# Antibody Fv against a bacterial DnaD domain-containing protein

## The starting design and how it sits

The target is a DnaD domain-containing protein from Bacteria, and the sequence used here may be one domain of it. The binder is an antibody Fv, made of a heavy chain variable domain (HC) and a light chain variable domain (LC). Every structure and every outcome on this page is a computer prediction; none comes from a binding experiment.

Target sequence: MFFSVEFICSVGIPLSEIAITELGEFCNTFGSELIIEAVNRAIDENAPKWRYIRSILVSWEKKRVKTINDVAALDSQFEISK

Starting binder, HC then LC: VH: EVQLQQSGTVLARPGASVKMSCEASGYTLADHALHWLKKRPGQGLEWIGTIFAGYSFISYNQRFKGKAKLTAVTSTSTAYMELSSLTNEDSAVYYCTRPADIPGYSPSFGYWGQGTTLTVSS VL: DIQMTQTTSSLSASLGDRVTISCRASQDISKYLTWYQQKPDGTVKLLIYYTSNLYSGVPSRFSGSGSGTDYSLTISNLEQEDVANYFCQQGYGLPLTFGGGTKLEIK

Predicted complex (target, then binder):
């Protein structure tokens, strides 16, 4: 929990007290690798804000993502369905 | 005690590349973000980017993509910045910095290297 | 990019004075504002984070305030050691951006 807050803030993404609480809940579901991937995606989309990161994590939670390989599988399914 | 020791003054010609270093001590380099800043006379500092070596994370200010390349070697506790295709605009003092241990706030830099001066001249 | 402006580039004051240094952001930065002190020898110290929180080891004569786009650093009971350049930094958005600085001198 503390380490994920330190990472996100230390790389330049501000977290409110409410955001820190929400991040804590997501850390019960996701490991650090997935949290970092969500941050990378937000930065790549030029939306480095907690709200955008949160939207990614919510989506992964609904799709039962557990590992980074699950994210890769979802990306592949999206490309195929286009 | 946390310390950041930067490499010495560099004199370079236009078109060249330089690589400067930032050696960390008193903490584990891989466990914290390290940022790079540029200071030219008469101007405020400019943020170049950040590296978080333990997570293989690198983020650049768009203005420095293609100009700056950040790396780190955790076994020697040393971060590097390479600047390419040098011009007179690259003449500046460059700092490496690390965020203070203040949870929950966007980075406030508590630890600073002494700066590396780069002079680019023909 | 969020522009940070310190319109006063230099300030002269007497020992014991109270001075205020201003920093303005080009948009609301929600109090994610940091103040630094750079001594003439080049050493940089963190003074204040999140607008008003005093960093560890910083004398209580330093204080910060502000909201939205307008922020201030106040130094009370000026001492000779306060001769330095003071600059602000926003931490609300990437890229991180800095004010141009205000140099403080003692008359």
């Amino acid at each position: 929990m503390f380490f994920s807050v330190e990472f996100i803030c230390s790389v330049g993404i501000p977290l409110s007290e409410i955001a820190i609480t929400e991040l804590g809940e997501f850390c019960n579901t996701f490991g650090s690798e997935l949290i970092i991937e969500a941050v990378n995606r937000a930065i790549d989309e030029n939306a480095p804000k907690w709200r955008y990161i949160r939207s990614i994590l919510v989506s992964w939670e609904k799709k039962r993502v557990k590992t980074i390989n699950d994210v890769a599988a979802l990306d592949s399914q999206f490309e195929i369905s286009k | 005690e946390v310390q950041l020791q930067q490499s010495g003054t560099v004199l370079a010609r236009p078109g060249a590349s330089v690589k400067m270093s930032c050696e960390a001590s008193g903490y584990t380099l891989a466990d914290h973000a390290l940022h790079w800043l540029k200071k030219r006379p008469g101007q405020g500092l400019e943020w170049i980017g950040t590296i978080f070596a333990g997570y293989s994370f690198i983020s650049y200010n768009q203005r420095f993509k293609g100009k700056a390349k950040l790396t780190a070697v955790t076994s020697t506790s040393t971060a590097y910045m390479e600047l390419s295709s040098l011009t007179n605009e690259d003449s500046a003092v460059y700092y490496c910095t690390r965020p203070a241990d203040i949870p929950g706030y966007s980075p406030s830099f508590g630890y600073w290297g002494q700066g590396t001066t780069l002079t680019v001249s023909s | 990019d969020i522009q940070m402006t310190q319109t006063t580039s230099s300030l002269s004051a007497s020992l014991g004075d109270r001075v205020t240094i201003s920093c303005r952001a080009s948009q609301d930065i929600s109090k994610y504002l940091t103040w630094y002190q750079q001594k003439p020898d080049g050493t940089v110290k963190l003074l204040i984070y999140y607008t008003s929180n005093l960093y560890s080891g910083v004398p209580s004569r330093f204080s910060g305030s502000g909201s939205g786009t307008d922020y201030s650093l106040t130094i009370s009971n000026l001492e000779q050691e306060d001769v330095a350049n003071y600059f602000c930094q926003q931490g609300y958005g990437l890229p991180l951006t800095f004010g141009g600085g205000t140099k403080l001198e003692i008359k």

Binder residues are numbered sequentially along each chain, not by an antibody scheme.

In the starting model, HC covers most of the site. CDR-H2 lies on helical target residues: HC Phe57 packs against target Phe7, Val11, Asn40 and Ile43, HC Tyr55 against Phe3, Phe7 and Ile36, HC Phe52 against Phe7, and HC Thr50 against Val11. In CDR-H1, HC His35 hydrogen-bonds to the backbone of target Ser10 and packs on Val11, HC Ala33 rests on Ser10, and HC His32 hydrogen-bonds to Glu6. CDR-H3 follows the target from Ser10 into the Gly12–Pro14 loop through HC Pro99, Ser106 and Pro107, while HC Asp101 sits near Glu6, a residue of the same charge. LC covers the edge: LC Tyr32 packs on Pro14, LC Leu94 on Gly12 and Pro48, and LC Tyr92 on Lys49, to which its backbone also hydrogen-bonds.

## CDR-H1 and CDR-H2 on the helical residues

The first variant makes one swap in CDR-H1, HC Ala33→Arg. Computed binding goes down by a large margin, and the starting design remains the incumbent. Alanine makes a small contact with target Ser10; with arginine, the model cannot place the residue against the target with any confidence. A likely reason is size and charge, since a long, positively charged side chain replaces a single methyl group.

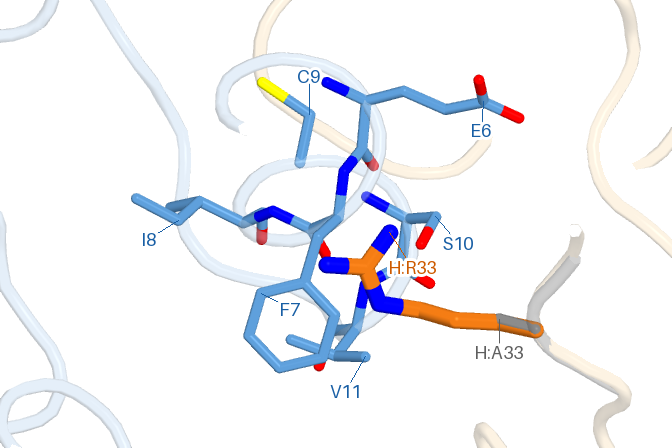
HC Ala33→Arg laid onto the earlier design's pose, with the old side chain in gray, the new one in orange and target residues Glu6, Phe7, Ile8, Cys9, Ser10 and Val11 in blue. Dashes in these pictures mark polar contacts in a single prediction; the text follows the consensus of the predictions, so the two can differ.

Next come two swaps together, HC Phe57→Asn in CDR-H2 and HC Pro107→Tyr in CDR-H3. This variant is expected to be a much weaker binder, so neither swap is kept. Phe57 packs on Phe7, Val11, Asn40 and Ile43, and Pro107 on Ser10 and Gly12; neither replacement is reliably placed. Asparagine is smaller and polar, which probably suits a mostly hydrophobic set of neighbours poorly, but the pair cannot be separated here.

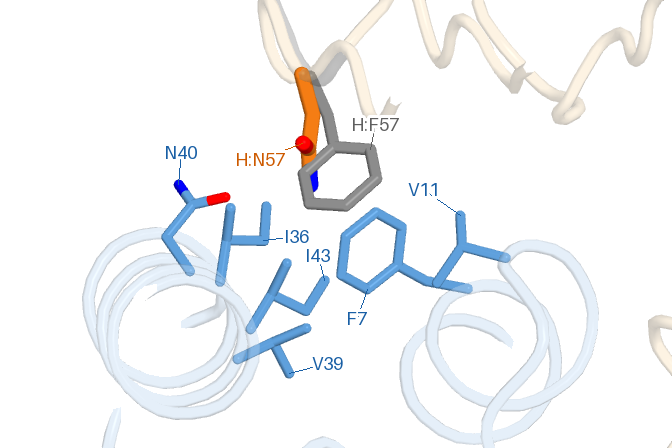
HC Phe57→Asn laid onto the earlier design's pose, with target residues Phe7, Val11, Ile36, Val39, Asn40 and Ile43.

## CDR-H3 at Ser10 and Gly12

Here HC Pro107→Val is tested alone. It scores above the incumbent in the predictions, a plain gain, and becomes the new incumbent. Valine packs on target Ser10 and Gly12, just as proline does. Both side chains are compact and nonpolar, which fits the unchanged contacts, but nothing in those contacts explains the improvement.

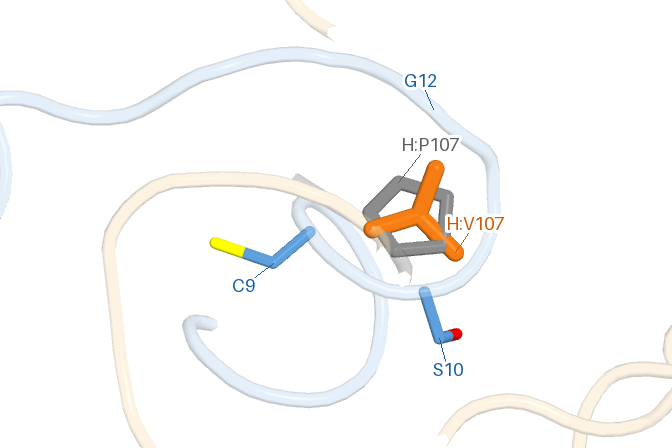
HC Pro107→Val beside target residues Cys9, Ser10 and Gly12.

## CDR-H2 position 52 and its surroundings

Three HC swaps are now added to the Val107 design: His35→Leu in CDR-H1, with Phe52→Tyr and Ser59→Gly in CDR-H2. Computed binding drops sharply, and the incumbent stays. His35 hydrogen-bonds to the backbone of Ser10 and packs on Val11, Phe52 packs on Phe7, and Ser59 only grazes Ile43. None of the three new residues has a trustworthy position. Leucine's side chain cannot form a hydrogen bond, which may contribute, though the blame cannot be assigned within the trio.

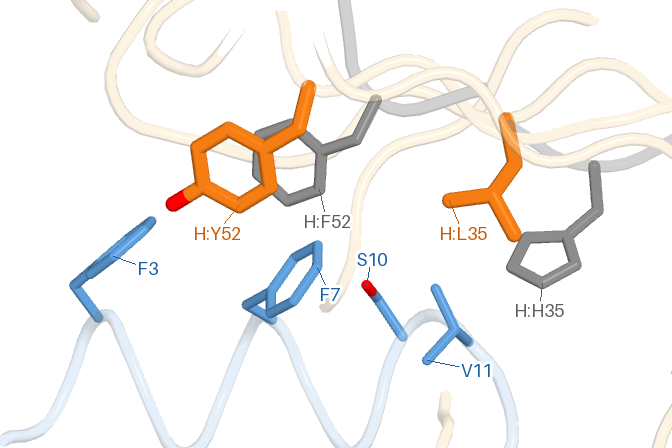
HC Phe52→Tyr and HC His35→Leu, with target residues Phe3, Phe7, Ser10 and Val11.

Another variant combines HC Phe52→Tyr with two LC swaps, Ser30→Asp in CDR-L1 and Leu96→Ile in CDR-L3. It is predicted to be a stronger binder, by a plain step, and all three swaps carry forward. Tyr52 still packs on target Phe7 and now also packs on and hydrogen-bonds to Glu6. The tyrosine hydroxyl, absent from phenylalanine, plausibly suits this acidic neighbour.

The LC swaps show less. Residue 30 has no lasting contact with the target before or after, and residue 96 stays at the fringe of Gly12. Elsewhere, the backbone of HC Val107 gains a hydrogen bond with the backbone of Cys9 and LC Leu94 reaches Ile43, while HC Phe57 loses its packing on Val39. The gain belongs to the set of three.

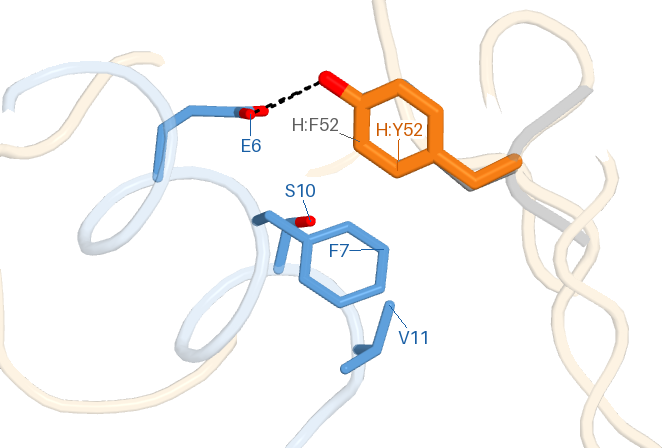
HC Phe52→Tyr with target residues Glu6, Phe7, Ser10 and Val11.

## HC His35 and HC Tyr55 on the helices

The next variant pairs HC His35→Thr in CDR-H1 with LC Gly93→Glu in CDR-L3. It scores plainly below the incumbent in the predictions, and both swaps are dropped. His35 had been holding the backbone of Ser10 and packing on Val11; Thr35 keeps no lasting contact with the target. Threonine is smaller, which may be why it fails to replace histidine. LC Glu93 touches Lys49 only lightly, as glycine did, so the opposite charges bring no clear new contact.

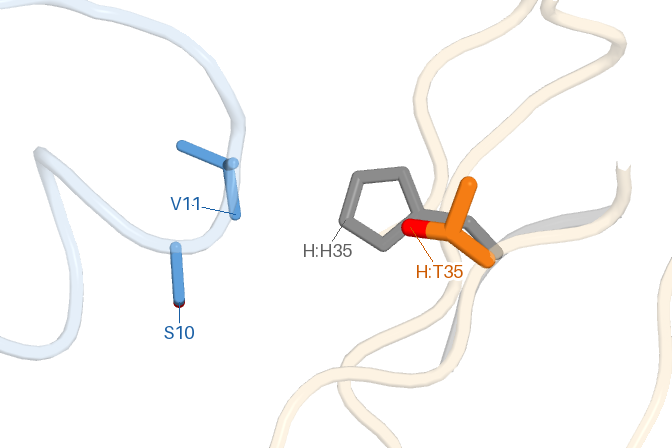
HC His35→Thr with target residues Ser10 and Val11.

In CDR-H2, HC Tyr55→Phe is made alone. Computed binding is essentially unchanged, and the incumbent keeps Tyr55. Tyrosine packs on target Phe3 and Ile36; phenylalanine does the same and adds Phe7. The swap removes only a hydroxyl, so that group seems to matter little among these hydrophobic residues.

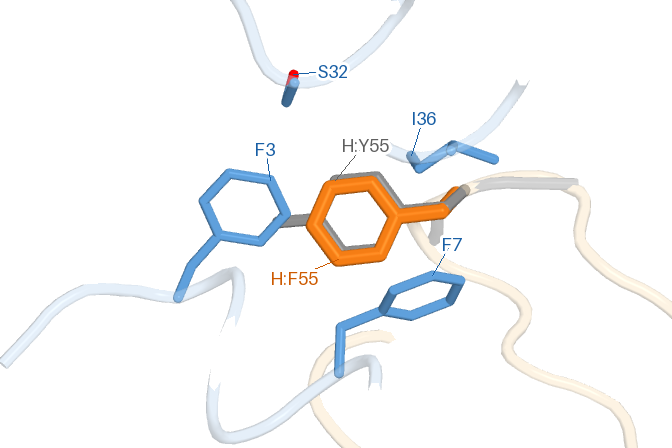
HC Tyr55→Phe with target residues Phe3, Phe7, Ser32 and Ile36.

## CDR-H3 and CDR-L3 around the Gly12–Pro14 loop

Two CDR-H3 swaps, HC Gly104→Met and HC Tyr105→Trp, come with LC Gly91→Ile in CDR-L3. The variant is expected to be a weaker binder, by a plain margin, and is set aside. Gly104 lightly touches Val5, Cys9 and Ile20, and Met104 holds no steady contact. Trp105 keeps the backbone-to-backbone hydrogen bond with Leu15 and adds packing on Val5, Leu15 and Ile20, while LC Ile91 stays near Pro14 only. Yet HC Ser106 loses Pro14 and HC Val107 its hydrogen bond with Cys9. The larger side chains may disturb the loop, but the three swaps are not separated.

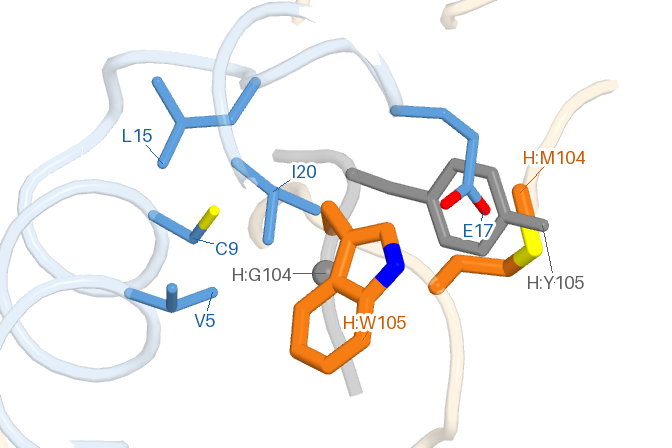
HC Tyr105→Trp and HC Gly104→Met with target residues Val5, Cys9, Leu15, Glu17 and Ile20.

One position along, HC Ser106→Ile is tested by itself. Computed binding falls a long way, so Ser106 stays. Serine packs on target Pro14; isoleucine finds no stable contact there. HC Val107 also loses its backbone hydrogen bond with Cys9 and its packing on Ser10. New packing by HC Phe57 on Val39 and HC Tyr105 on Ile20 does not make up for this. Isoleucine's greater bulk is a reasonable suspect.

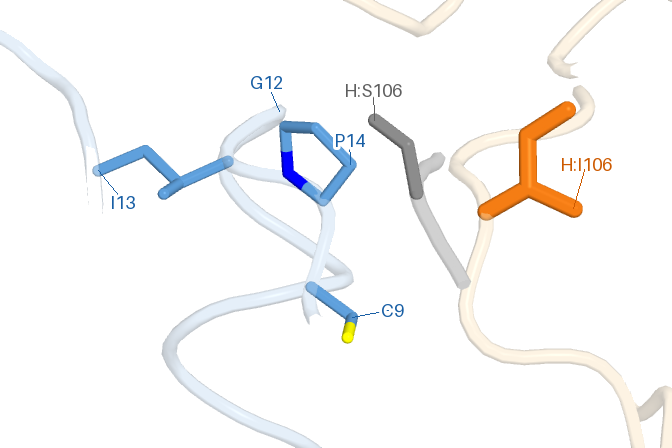
HC Ser106→Ile with target residues Cys9, Gly12, Ile13 and Pro14.

HC Gly104→Leu is then joined by LC Tyr92→Arg in CDR-L3. This variant lands plainly below the incumbent in predicted binding, and neither swap is carried on. Leu104 merely brushes Cys9 and Ile20, much as glycine did. LC Tyr92, by contrast, packs on Lys49 and hydrogen-bonds to it through its backbone; Arg92 loses both and only skims Pro14. Arginine and lysine are both positively charged, so repulsion may play a part.

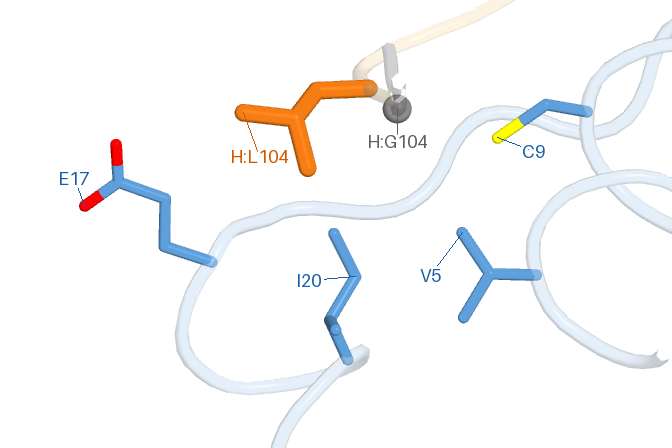
HC Gly104→Leu with target residues Val5, Cys9, Glu17 and Ile20.

Three LC swaps in CDR-L3 follow: Gly91→Asp, Tyr92→Phe and Leu-derived Ile96→Val. The computed result is far below the incumbent, which is kept. Phe92 retains the backbone hydrogen bond to Lys49 but not the packing, Asp91 still just meets Gly12 and Pro14, and Val96 loses its faint contact with Gly12.

On HC, Ser106 parts from Pro14, and Val107 loses its hydrogen bond with Cys9; LC Leu94 also leaves Ile43. HC Tyr105 gains packing and a hydrogen bond at Glu17, and HC Phe57 packs on Val39. The losses fit a weaker prediction, but they do not show which swap starts them.

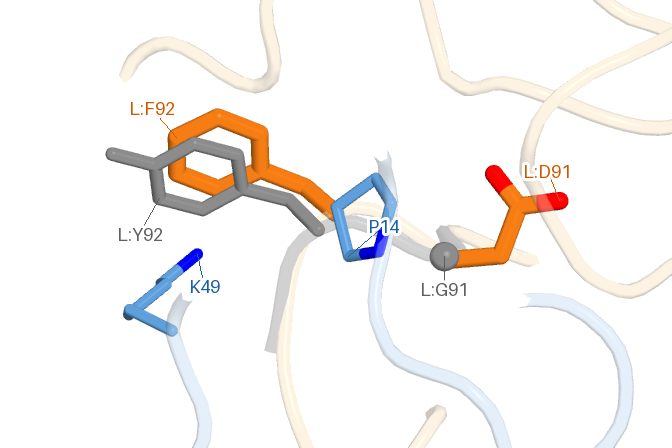
LC Tyr92→Phe and LC Gly91→Asp with target residues Pro14 and Lys49.

## The Asn40–Ile43 surface and the Pro48 loop

Back in CDR-H2, HC Phe57→Trp and HC Ser59→Glu are made together. Predicted binding is much weaker, and Phe57 and Ser59 remain. Phe57 packs on Phe7, Val11, Asn40 and Ile43, with Ser59 at the margin of Ile43. The model gives neither new residue a dependable position. Tryptophan is aromatic too, but larger, and glutamate brings a charge near a hydrophobic residue; either could hurt.

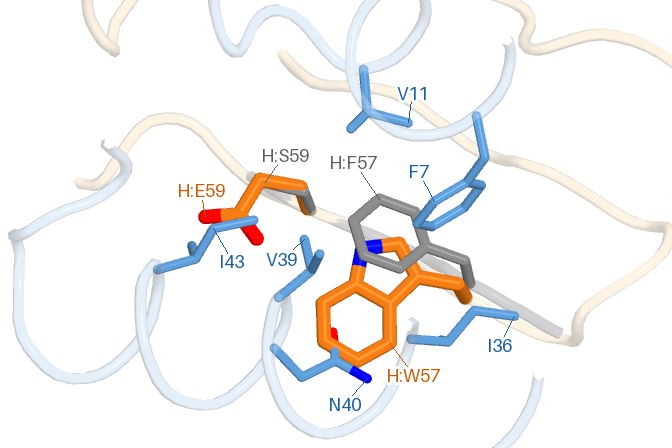
HC Phe57→Trp and HC Ser59→Glu laid onto the earlier design's pose, with target residues Phe7, Val11, Ile36, Val39, Asn40 and Ile43.

Another set joins HC Ser106→Gly and HC Val107→Ile in CDR-H3 to LC Leu94→Arg in CDR-L3. Computed binding goes down plainly, and the incumbent is unchanged. LC Arg94 keeps Leu94's packing on Gly12, Ile43 and Pro48 and adds a hydrogen bond to the backbone of Val11. Meanwhile, Gly106 loses Pro14, and Ile107 keeps Ser10 and Gly12 but not the hydrogen bond with Cys9. HC His35 also stops packing on Val11, and HC Tyr105 loses its backbone bond with Leu15. Glycine has no side chain to replace serine's contact, though that accounts for only part of the change.

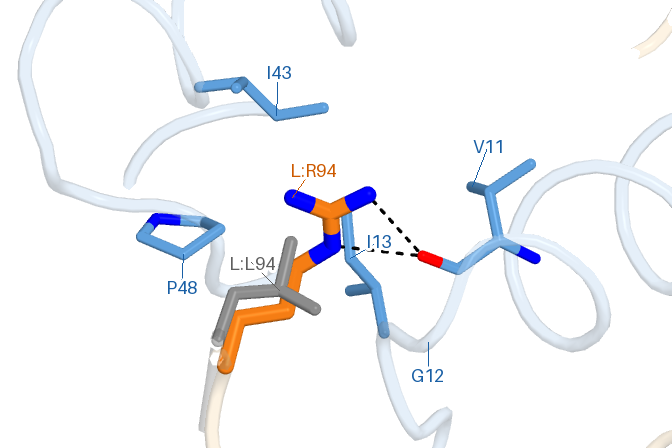
LC Leu94→Arg with target residues Val11, Gly12, Ile13, Ile43 and Pro48.

## HC Ala33, Pro99 and Tyr105 along the Ser10–Leu15 stretch

This variant pairs HC Ala33→Gln in CDR-H1 with HC Tyr105→Ile in CDR-H3. It is expected to bind far more weakly, and both swaps are discarded. Ala33 packs on Ser10, and the backbone of Tyr105 bonds with that of Leu15; neither replacement can be positioned with confidence. Glutamine is larger than alanine and polar, which may be too much for this spot, but Ile105 could equally be involved.

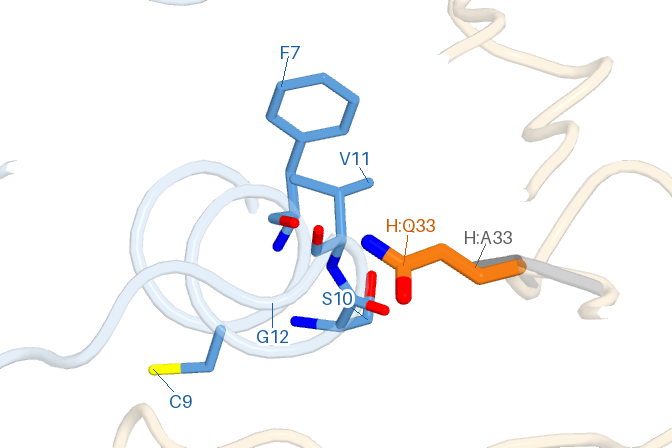
HC Ala33→Gln laid onto the earlier design's pose, with target residues Phe7, Cys9, Ser10, Val11 and Gly12.

HC Pro99→Leu in CDR-H3 is combined with LC Leu94→Val in CDR-L3. In the predictions it scores far below the incumbent, which stands. Pro99 packs on Ser10, and LC Leu94 on Gly12, Ile43 and Pro48; both replacements lack a credible pose. All the side chains involved are nonpolar, so polarity does not explain the drop, and the contacts offer no clear cause.

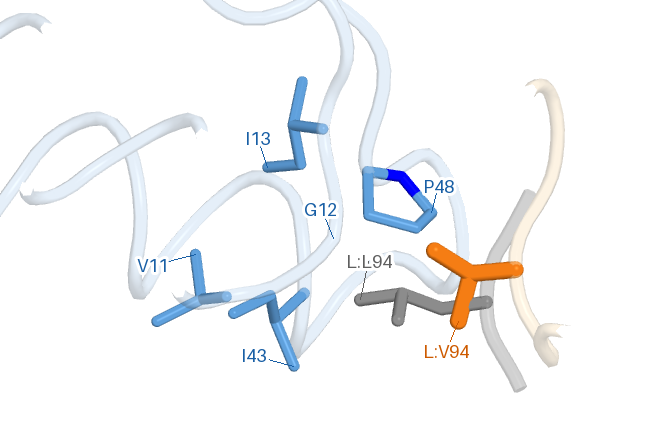
LC Leu94→Val with target residues Val11, Gly12, Ile13, Ile43 and Pro48.

HC Tyr105→Val is next, together with LC Gly91→Asp. Computed binding again falls heavily, and neither swap is retained. Val105 loses the backbone hydrogen bond with Leu15 and has only slight contact with Cys9, Pro14 and Leu15. Asp91 meets Gly12 and Pro14 as lightly as glycine does. HC Ser106 loses Pro14, HC Val107 its bond with Cys9, and LC Tyr92 its packing on Lys49, while HC Phe57 gains Val39. Valine is smaller and lacks tyrosine's aromatic ring, which may leave this stretch less well supported.

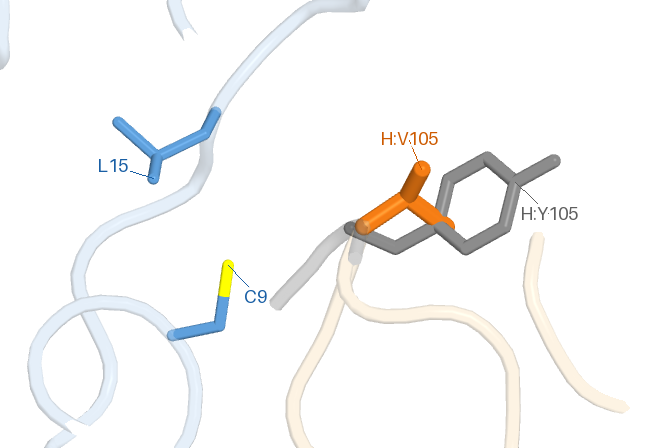
HC Tyr105→Val with target residues Cys9 and Leu15.

## CDR-H1 and CDR-H2 at Glu6, Phe3 and Ser10

Two HC swaps are made together here, His32→Arg in CDR-H1 and Tyr55→Ile in CDR-H2. The variant is predicted to be a stronger binder, by a plain step, and both swaps join the incumbent. Ile55 packs on Phe3, Phe7 and Ile36, where Tyr55 reached Phe3 and Ile36; a nonpolar side chain suits these neighbours. Arg32 only lightly touches Glu6, as His32 did in the incumbent. Its positive charge may still help near an acidic residue, but the two contributions are not separated.

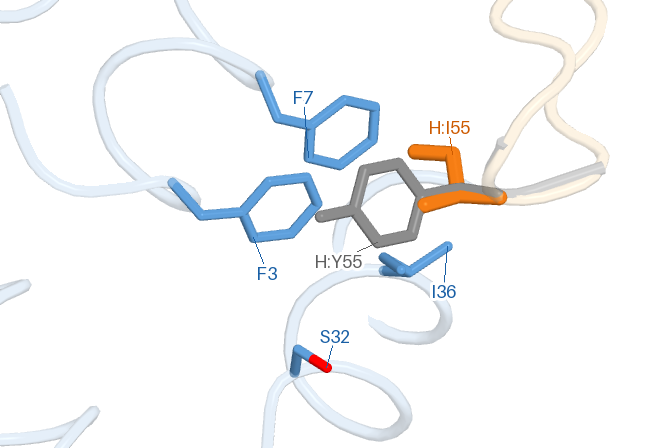
HC Tyr55→Ile with target residues Phe3, Phe7, Ser32 and Ile36.

On this updated incumbent, HC His35→Tyr in CDR-H1 and HC Ser106→Thr in CDR-H3 are tried with LC Gly91→Ser in CDR-L3. Computed binding drops by a large margin, so all three are rejected. Tyr35 in fact hydrogen-bonds to the backbones of Ser10 and Gly12 and packs on Ser10 and Val11, more than His35 manages. But Thr106 leaves Pro14 for a faint touch on Cys9, HC Thr50 loses Val11, and HC Val107 loses both its bond with Cys9 and its packing on Ser10. LC Ser91 changes little. Tyrosine's larger size may cost more around it than it gains, though Thr106 could share the blame.

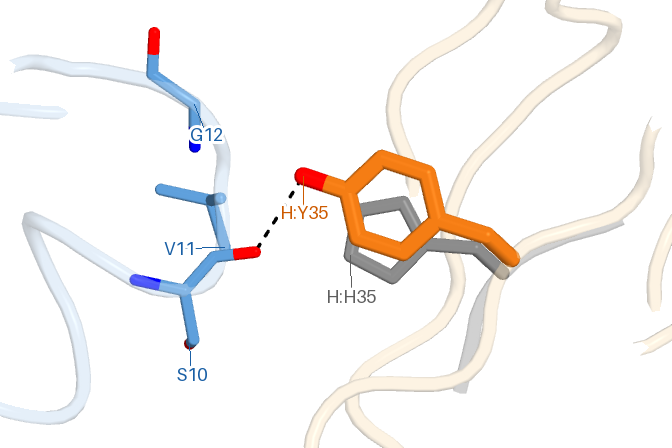
HC His35→Tyr with target residues Ser10, Val11 and Gly12.

## The best design

The overall best is the incumbent carrying HC His32→Arg, Phe52→Tyr, Tyr55→Ile and Pro107→Val, with LC Ser30→Asp and Leu96→Ile. It is predicted to bind far better than the starting design, and its modelled interface is confident.

Final binder, HC then LC: VH: EVQLQQSGTVLARPGASVKMSCEASGYTLADRALHWLKKRPGQGLEWIGTIYAGISFISYNQRFKGKAKLTAVTSTSTAYMELSSLTNEDSAVYYCTRPADIPGYSVSFGYWGQGTTLTVSS VL: DIQMTQTTSSLSASLGDRVTISCRASQDIDKYLTWYQQKPDGTVKLLIYYTSNLYSGVPSRFSGSGSGTDYSLTISNLEQEDVANYFCQQGYGLPITFGGGTKLEIK

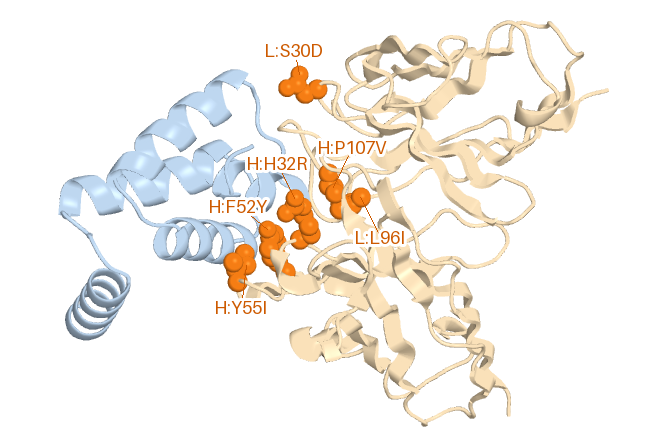
The whole final complex, with the target in pale blue, the binder in pale orange and the side chains that differ from the start as orange spheres.

## What this target wants from a binder

The predictions favor a hydrophobic CDR-H2 on the target's helices. HC position 57 carries the broadest contact there and appears to want phenylalanine: asparagine and tryptophan both accompany large drops, though each comes with another swap. Position 55 needs a nonpolar surface for Phe3, Phe7 and Ile36. Phenylalanine matches tyrosine there, and isoleucine belongs to a winning pair. At position 52, tyrosine can pack on Phe7 and hydrogen-bond to Glu6; it appears in one failed set and one successful one, so its benefit depends on its company or remains unproven.

Around Ser10, small and well-fitted side chains look best. HC position 33 favors alanine: arginine alone is very damaging, and glutamine fails in a pair. At position 35, histidine outlasts leucine, threonine and tyrosine, all tested in combinations, and the tyrosine case warns that extra contacts at one residue do not guarantee better predicted binding.

In CDR-H3, position 107 favors compact, nonpolar valine, the one gain traced to a single swap. Position 106 favors serine against Pro14; isoleucine alone is very harmful, and sets containing glycine or threonine also fall. Tyr105 is worth keeping, as every set that replaces it loses, and so are Gly104 and Pro99, on thinner evidence.

On LC, the predictions favor tyrosine at 92 beside Lys49, leucine at 94 against Gly12 and Pro48, and glycine at 91, although no swap at these positions is tested alone. The main things to avoid are bulk or charge next to Ser10, added bulk at HC 106, and a positive charge at LC 92 facing Lys49.